Side-chain swaps in a nanobody against an Actinomycetes CoA-binding protein

Target sequence: MIFSDPASVAVVGASDDPAKWGHWLARGALTGRDRRAVHLVNRGGGSVLSHPTVRSLSELAEAPELVVLAVPAAHVPAVVDEALAVGVRGFVGIPSGIDDRVIGRIREAGARLLGPNCLGVFDAATS

Starting nanobody (the binder), numbered sequentially along the chain: QVQLVESGGGLVQAGGSLRLSCAASGRSDSFFLAGWFRQAPGKEREFVAVVFWSSGSTDYAHSVKGRFTISRDNAKNTVYLQMNSLKPEDTAVYYCAVLARTSGDLFYGYWGQGTQVTVSS

All structures and binding effects described here are computed predictions, not measurements.

1. The first variant is Leu99→Lys. In the starting binder, this CDR3 leucine rests against target Trp21 and Ile94. The variant's predicted affinity for the target decreases. No reliable pose emerges, so the lysine's contacts are unknown, but a charged amine is probably a poor substitute for leucine between two hydrophobic side chains. The starting design remains the running best.

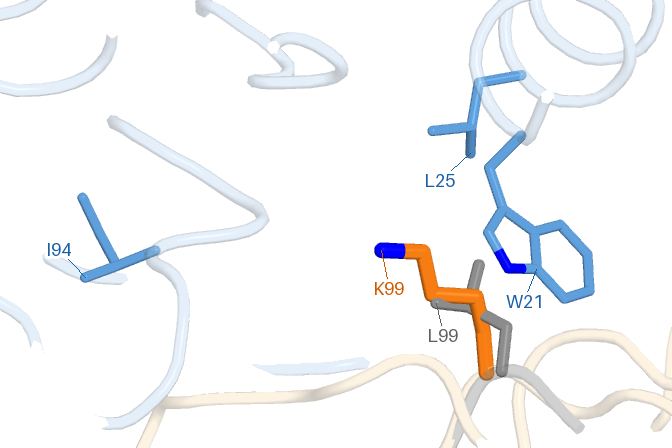
Leu99→Lys near target Trp21, Leu25 and Ile94, with the old side chain in gray, the new one in orange and target residues in blue. Throughout, dashed lines are the polar contacts of just the one model drawn; the text counts only contacts that most of the models share.

2. Next is Leu33→Ser/Tyr108→Pro. Leu33, in CDR1, touches target Trp21, while Tyr108, in CDR3, lies against target Pro95 and Ser96. Predicted affinity class: compromised. The model cannot place this variant with confidence. Serine may leave the tryptophan poorly covered, or proline may restrict the CDR3 backbone; the pair does not separate these possibilities. Neither swap is kept.

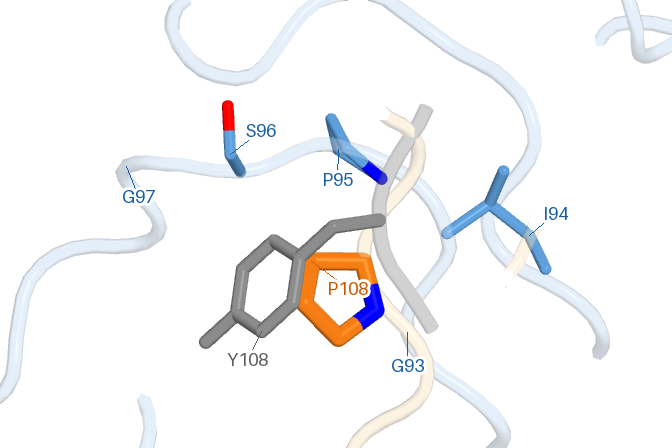
Tyr108→Pro beside the target stretch from Gly93 to Gly97.

3. Tyr108→Gly removes the ring that meets target Pro95 and Ser96. A quick computational pass suggests it helps binding. Gly108 only grazes target Ile94, Pro95 and Ser96, but binder Leu33 now reaches target Trp24, and the backbone of binder Ser55 hydrogen-bonds to target Asp123. Less bulk or more flexibility in CDR3 may let the other loops settle closer. This variant becomes the running best.

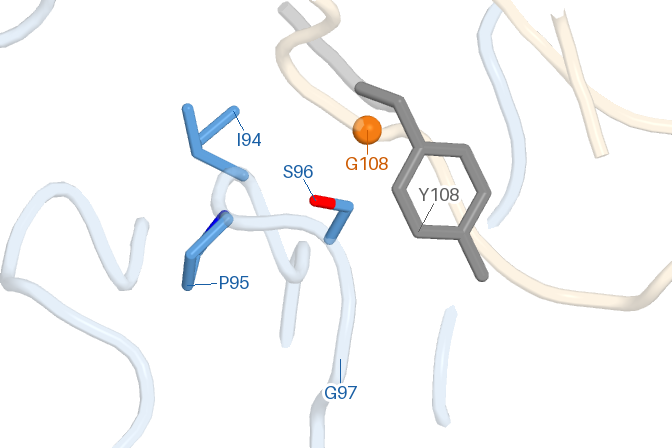
Tyr108→Gly with target Ile94, Pro95, Ser96 and Gly97.

4. Arg101→Ile changes a CDR3 residue that leans on target Pro116. The binder is now predicted to bind the target more readily. Ile101 covers target Gly115, Pro116 and Leu119, a nonpolar patch that likely suits an uncharged side chain better than arginine. Binder Phe107 also picks up target Phe122, and framework Trp111 picks up target Trp21, although binder Ser55 loses its hold on target Asp123 and Ala125. Ile101 joins the running best.

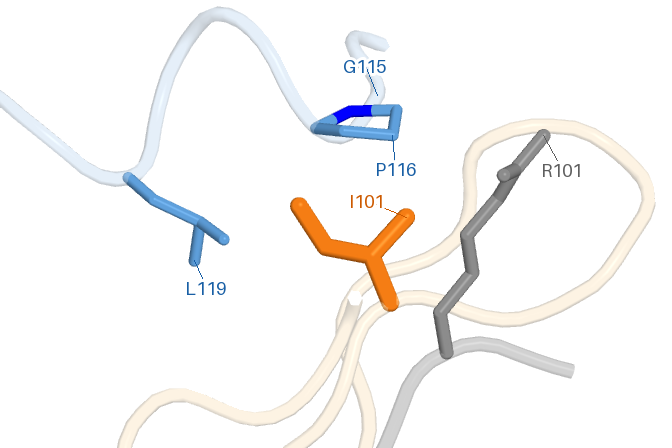
Arg101→Ile with target Gly115, Pro116 and Leu119.

5. Ile101→Gly/Asp105→Gln alters two CDR3 residues. Ile101 sits on target Gly115, Pro116 and Leu119, and Asp105 on target Leu114 and Gly115. The variant's predicted affinity is roughly maintained. Gly101 makes no lasting contact and Gln105 only brushes the aspartate's former partners. Binder Phe107 leaves target Phe122, while binder Ser55 recovers target Asp123 and Ala125. Gains and losses may cancel, so the isoleucine's packing does not appear indispensable here. The running best is unchanged.

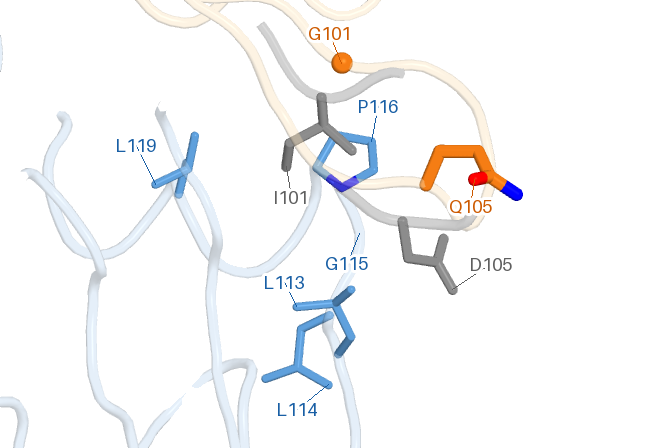
Asp105→Gln and Ile101→Gly beside target Leu113 through Pro116 and Leu119.

6. The next variant is Ser54→Arg/Asp105→Tyr/Leu106→Gln. Ser54, in CDR2, skims target Asp123 and Thr126; in CDR3, Asp105 meets target Leu114 and Gly115, and Leu106 meets target Leu113. Predicted affinity class: greatly improved. Arg54 lies along target Leu119 and hydrogen-bonds to the backbone of target Pro116, while its own backbone, like those of binder Trp53 and Ser55, bonds to target Asp123. Tyr105 settles against target Ile94, Ile103 and Leu113, and Gln106 against target Ser96. Binder Phe107 gives up contacts along target Val92 to Ile94. An aromatic ring on a hydrophobic patch and a better anchored CDR2 could both contribute, but no swap can be credited alone. All three enter the running best.

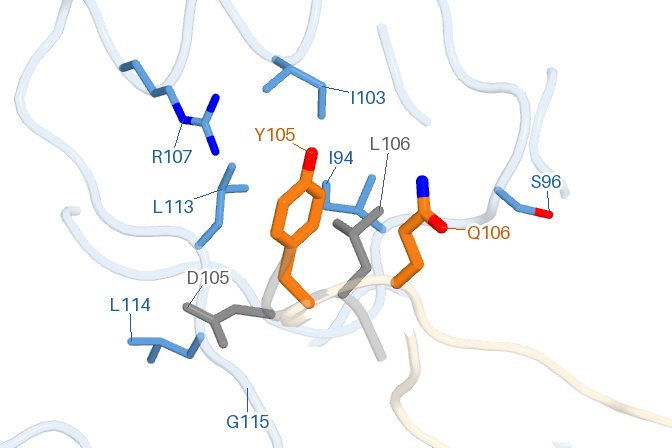
Asp105→Tyr and Leu106→Gln among target Ile94, Ser96, Ile103, Arg107 and Leu113.

7. Ile101→Arg/Gly104→Glu/Tyr105→Asp puts three charges into CDR3. Ile101 covers target Gly115, Pro116 and Leu119, Gly104 lightly touches target Leu114 through Pro116, and Tyr105 contacts target Ile94, Ile103 and Leu113. On a quick pass, the model suggests this hurts binding badly. Arg101 retains only Pro116, Glu104 hardly reaches Gly115, and Asp105 forms a salt bridge with target Arg107. That ion pair apparently cannot make up for the lost hydrophobic packing. The swaps are dropped.

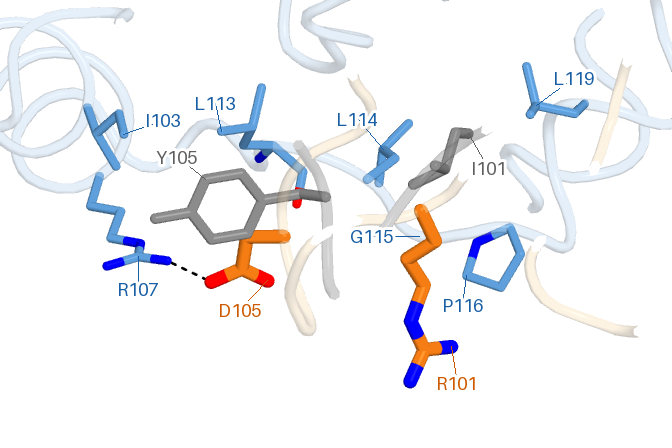
Tyr105→Asp and Ile101→Arg with target Ile103, Arg107, Leu113, Pro116 and Leu119.

8. Ser54's replacement changes again in Arg54→His/Tyr105→Arg. Arg54 engages target Pro116, Leu119 and Asp123, and Tyr105 occupies the patch at target Ile94, Ile103 and Leu113. The modelled binder now binds the target less readily. His54 touches target Thr126 instead, Arg105 finds no stable partner, and binder Phe52, Trp53 and Ser55 each lose an interaction with target Asp123. Histidine may lack the reach, and arginine may be unwelcome on a hydrophobic patch near target Arg107. Neither is carried forward.

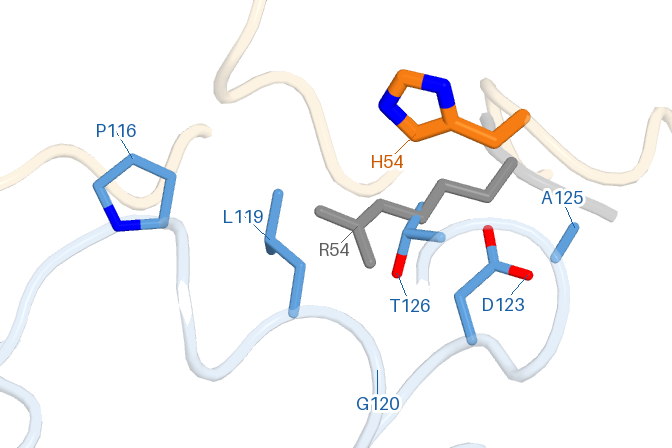
Arg54→His with target Pro116, Leu119, Asp123 and Thr126.

9. In Ile101→Ala/Gln106→Asp, the outgoing isoleucine contacts target Gly115, Pro116 and Leu119, and the glutamine contacts target Ser96. The variant's computed affinity decreases sharply. Ala101 keeps only Pro116, Asp106 hovers near the target loop around Ser96, and binder Phe107 loses target Leu25. Since glycine at 101 is tolerated in variant 5, a poorly paired charge at 106 is a suspect, though the backgrounds differ and neither swap is isolated. The running best stands.

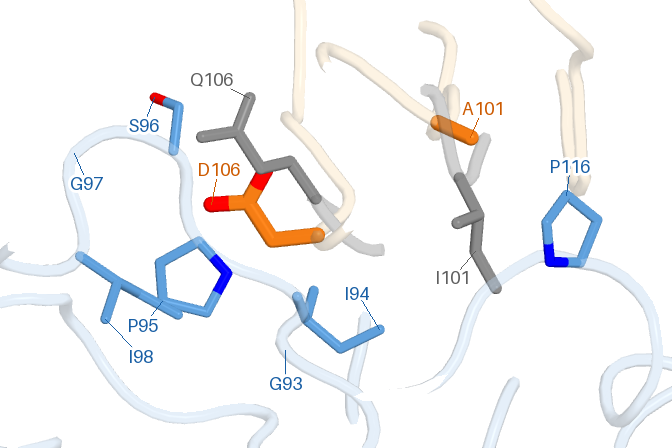
Ile101→Ala and Gln106→Asp with target Gly93 through Ile98 and Pro116.

10. Phe52→Ile/Phe107→Tyr replaces two phenylalanines. Phe52, in CDR2, spans target Trp24 and Asp123; Phe107, in CDR3, touches target Leu25 and Gly93 and pairs its backbone with that of target Ile94. Predicted affinity class: severely compromised. The binder shifts on the target. Tyr107 contacts target Val92 through Ile94 and Leu119, hydrogen-bonding to the backbones of Gly93 and Gly115. Ile52, however, scarcely reaches Asp123, and the backbones of binder residues 53 to 55 all release it. Loosening CDR2 plausibly outweighs the new CDR3 contacts. Both phenylalanines stay.

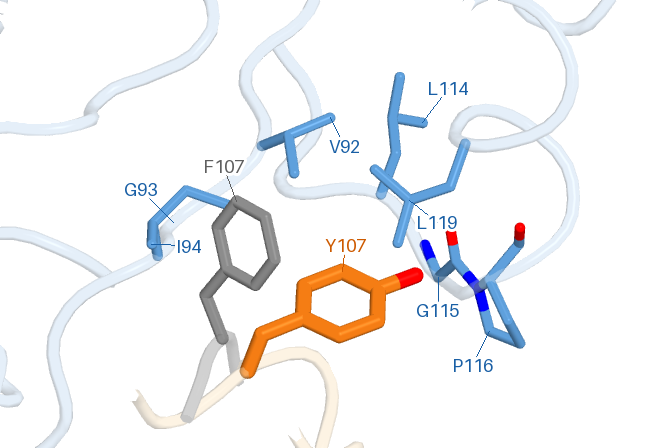
Phe107→Tyr among target Val92, Gly93, Ile94, Gly115 and Leu119.

11. Next comes Val50→Pro/Phe52→Val/Tyr105→Phe. Both CDR2 residues touch target Trp24, Phe52 also meets target Asp123, and Tyr105 lies on target Ile94, Ile103 and Leu113. A quick computational pass indicates a large loss of binding. There is no dependable pose from which to read contacts. Proline could disturb the strand leading into CDR2, and valine removes the ring at 52, so the result says little about the conservative swap at 105. None is kept.

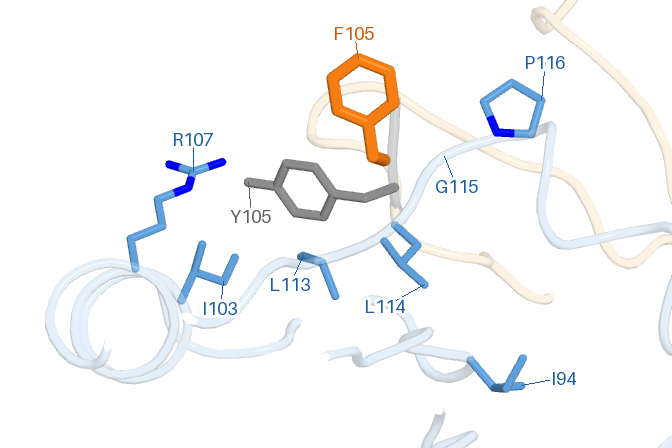
Tyr105→Phe with target Ile94, Ile103, Arg107 and Leu113.

12. Ile101→Asp is a single swap at the residue covering target Gly115, Pro116 and Leu119. The binder is now predicted to bind far less readily. Asp101 touches only Pro116, and the backbones of binder Trp53 and Arg54 lose their bonds to target Asp123. A carboxylate probably pays to shed water on this nonpolar patch and gets little in return. Together with the arginine and glycine results, this suggests that avoiding charge matters more than size here. Ile101 is retained.

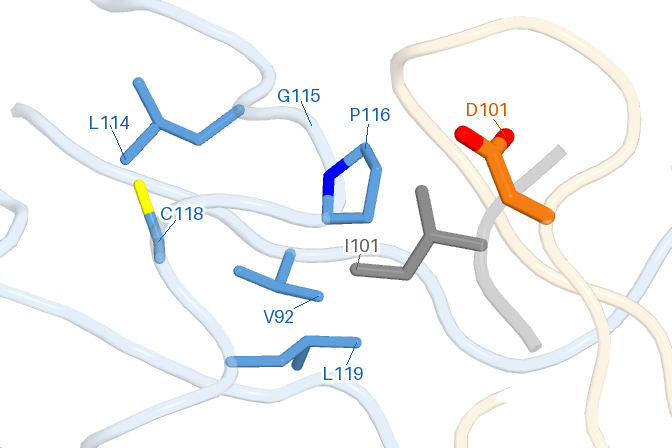
Ile101→Asp with target Gly115, Pro116, Cys118 and Leu119.

13. Phe52→Thr/Val98→Ala shrinks the CDR2 ring on target Trp24 and Asp123, along with a CDR3 residue at the edge of target Trp21. The variant's predicted affinity falls steeply. Thr52 loses Trp24 and only grazes Asp123, Ala98 remains marginal, and binder Trp111 leaves target Trp21. Every variant so far that replaces Phe52 fares much worse, which hints that the ring matters, although each carries other swaps. The running best does not change.

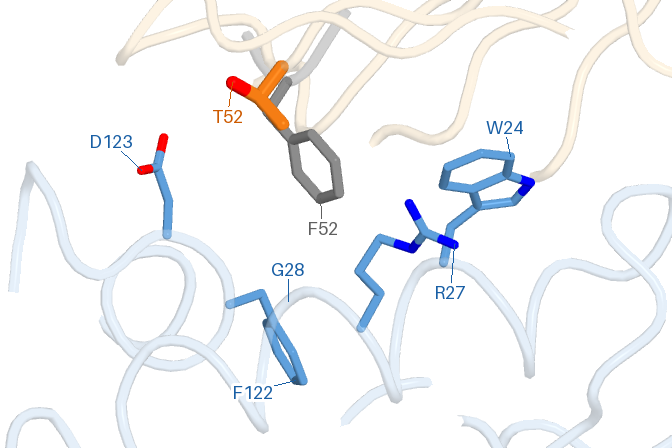
Phe52→Thr with target Trp24, Arg27, Gly28, Phe122 and Asp123.

14. Val50→Tyr/Ser55→Lys falls entirely in CDR2. Val50 contacts target Trp24, and Ser55 hydrogen-bonds to target Asp123 through both backbone and side chain. Predicted affinity class: heavily compromised. Tyr50 still touches Trp24, but binder Phe52 and Asp59 no longer do, as if crowded out. Lys55 rests against target Asp123 and Thr126 without a salt bridge or the serine's hydrogen bonds. Both sites may favor small residues, and both swaps are discarded.

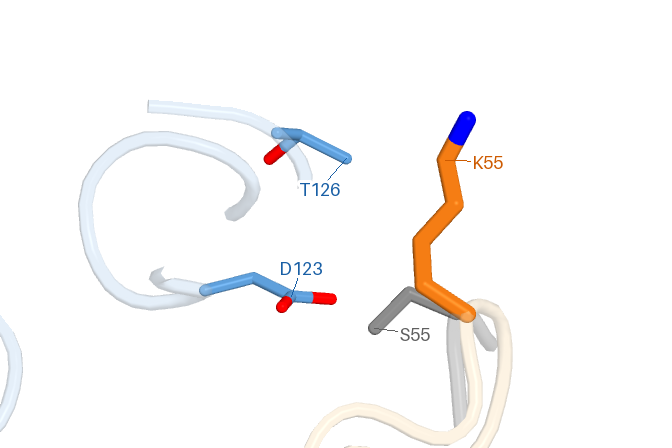
Ser55→Lys with target Asp123 and Thr126, the old binder laid onto the new pose.

15. In Leu33→Val/Phe107→Met, the CDR1 leucine touches target Trp21 and Trp24, while the CDR3 phenylalanine touches target Leu25 and Gly93 and shares a backbone hydrogen bond with target Ile94. On a quick pass, the prediction is that this helps binding. Val33 keeps only Trp21, Met107 preserves the phenylalanine's contacts, and binder Ser30 gains target Pro116. Slimmer hydrophobic side chains may fit more easily, but the contacts do not clearly explain the gain or assign it to either swap. The pair joins the running best.

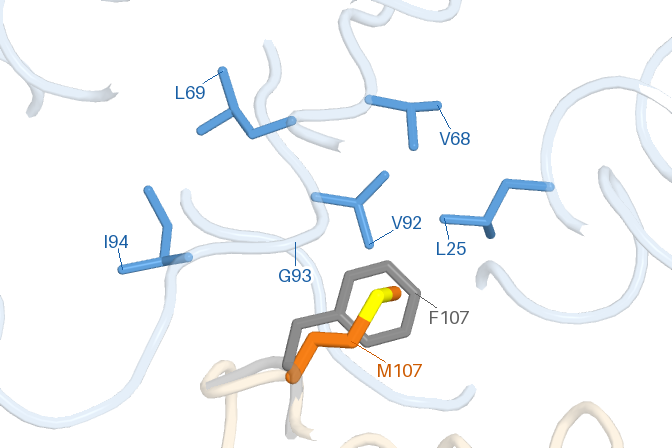
Phe107→Met with target Leu25, Val68, Leu69 and Val92 through Ile94.

16. Ser30→Ile changes the CDR1 residue beside target Pro116. The modelled binder binds the target about as before. Ile30 touches the same proline and finds no further partner, so the extra hydrophobic bulk seems to add little. The running best keeps serine.

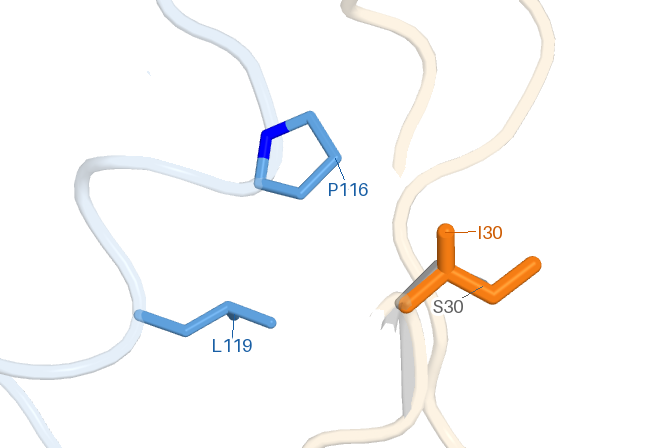
Ser30→Ile with target Pro116 and Leu119.

17. Phe32→Trp enlarges a CDR1 ring surrounded by target Trp24, Leu25, Leu119, Phe122 and Asp123. The variant's predicted affinity drops substantially. Trp32 keeps Leu25, Leu119 and Phe122 and reaches target Val92, but loses Trp24 and Asp123, while binder Trp111 comes away from target Trp21. The pocket likely fits phenylalanine closely, so the larger indole has to sit differently. Phe32 stays.

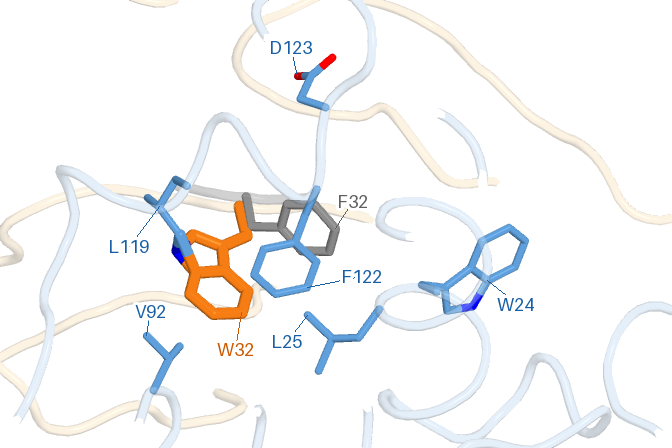
Phe32→Trp among target Trp24, Leu25, Val92, Leu119, Phe122 and Asp123.

18. Leu99→Phe swaps a CDR3 residue that now lies against target Trp21 and Leu25. Predicted affinity class: essentially unaltered. Phe99 keeps both partners, and binder Met107 adds target Val92. Set beside the lysine result, this suggests that the site needs hydrophobic character but allows some variation in shape. Leu99 is retained.

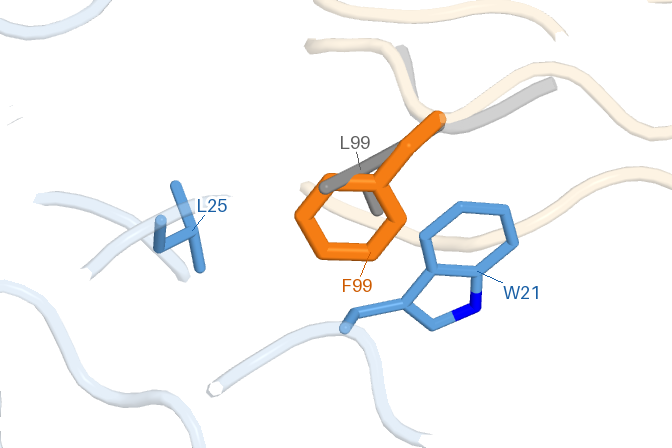
Leu99→Phe with target Trp21 and Leu25.

The overall best is variant 15, which carries Leu33→Val/Ser54→Arg/Arg101→Ile/Asp105→Tyr/Leu106→Gln/Phe107→Met/Tyr108→Gly. It is predicted to bind far better than the starting nanobody, and its interface is modelled with confidence.

Final sequence: QVQLVESGGGLVQAGGSLRLSCAASGRSDSFFVAGWFRQAPGKEREFVAVVFWRSGSTDYAHSVKGRFTISRDNAKNTVYLQMNSLKPEDTAVYYCAVLAITSGYQMGGYWGQGTQVTVSS

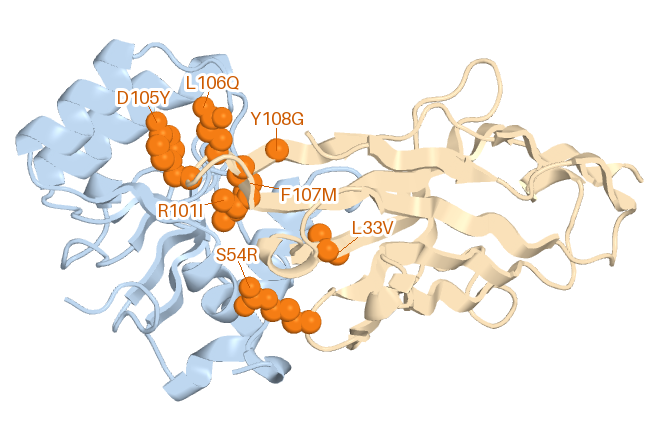
The whole final complex, with the target in pale blue, the binder in pale orange and the side chains that differ from the start as orange spheres.

For this target, the predictions favor broad hydrophobic cover over the helical residues Trp21, Trp24, Leu25, Leu119 and Phe122. On the binder, that means phenylalanine at 32, leucine or phenylalanine at 99, compact nonpolar residues at 33 and 50, and probably a ring at 52. Framework Phe47 and Trp111 complete the cover. In CDR3, the best design has uncharged Ile101 over target Pro116, aromatic Tyr105 on target Ile94, Ile103 and Leu113, neutral Gln106 by target Ser96, hydrophobic Met107 pairing its backbone with target Ile94, and glycine at 108. Its polar anchors are the hydrogen bonds from binder Arg54 and Ser55 to target Asp123 and the salt bridge from binder Asp59 to target Arg27.

The predictions disfavor charge at binder positions 99 and 101 and tryptophan at 32. Less certainly, since these swaps come only in combinations, they also disfavor charge at 105 or 106, shrinking Phe52, and enlarging Val50 or Ser55.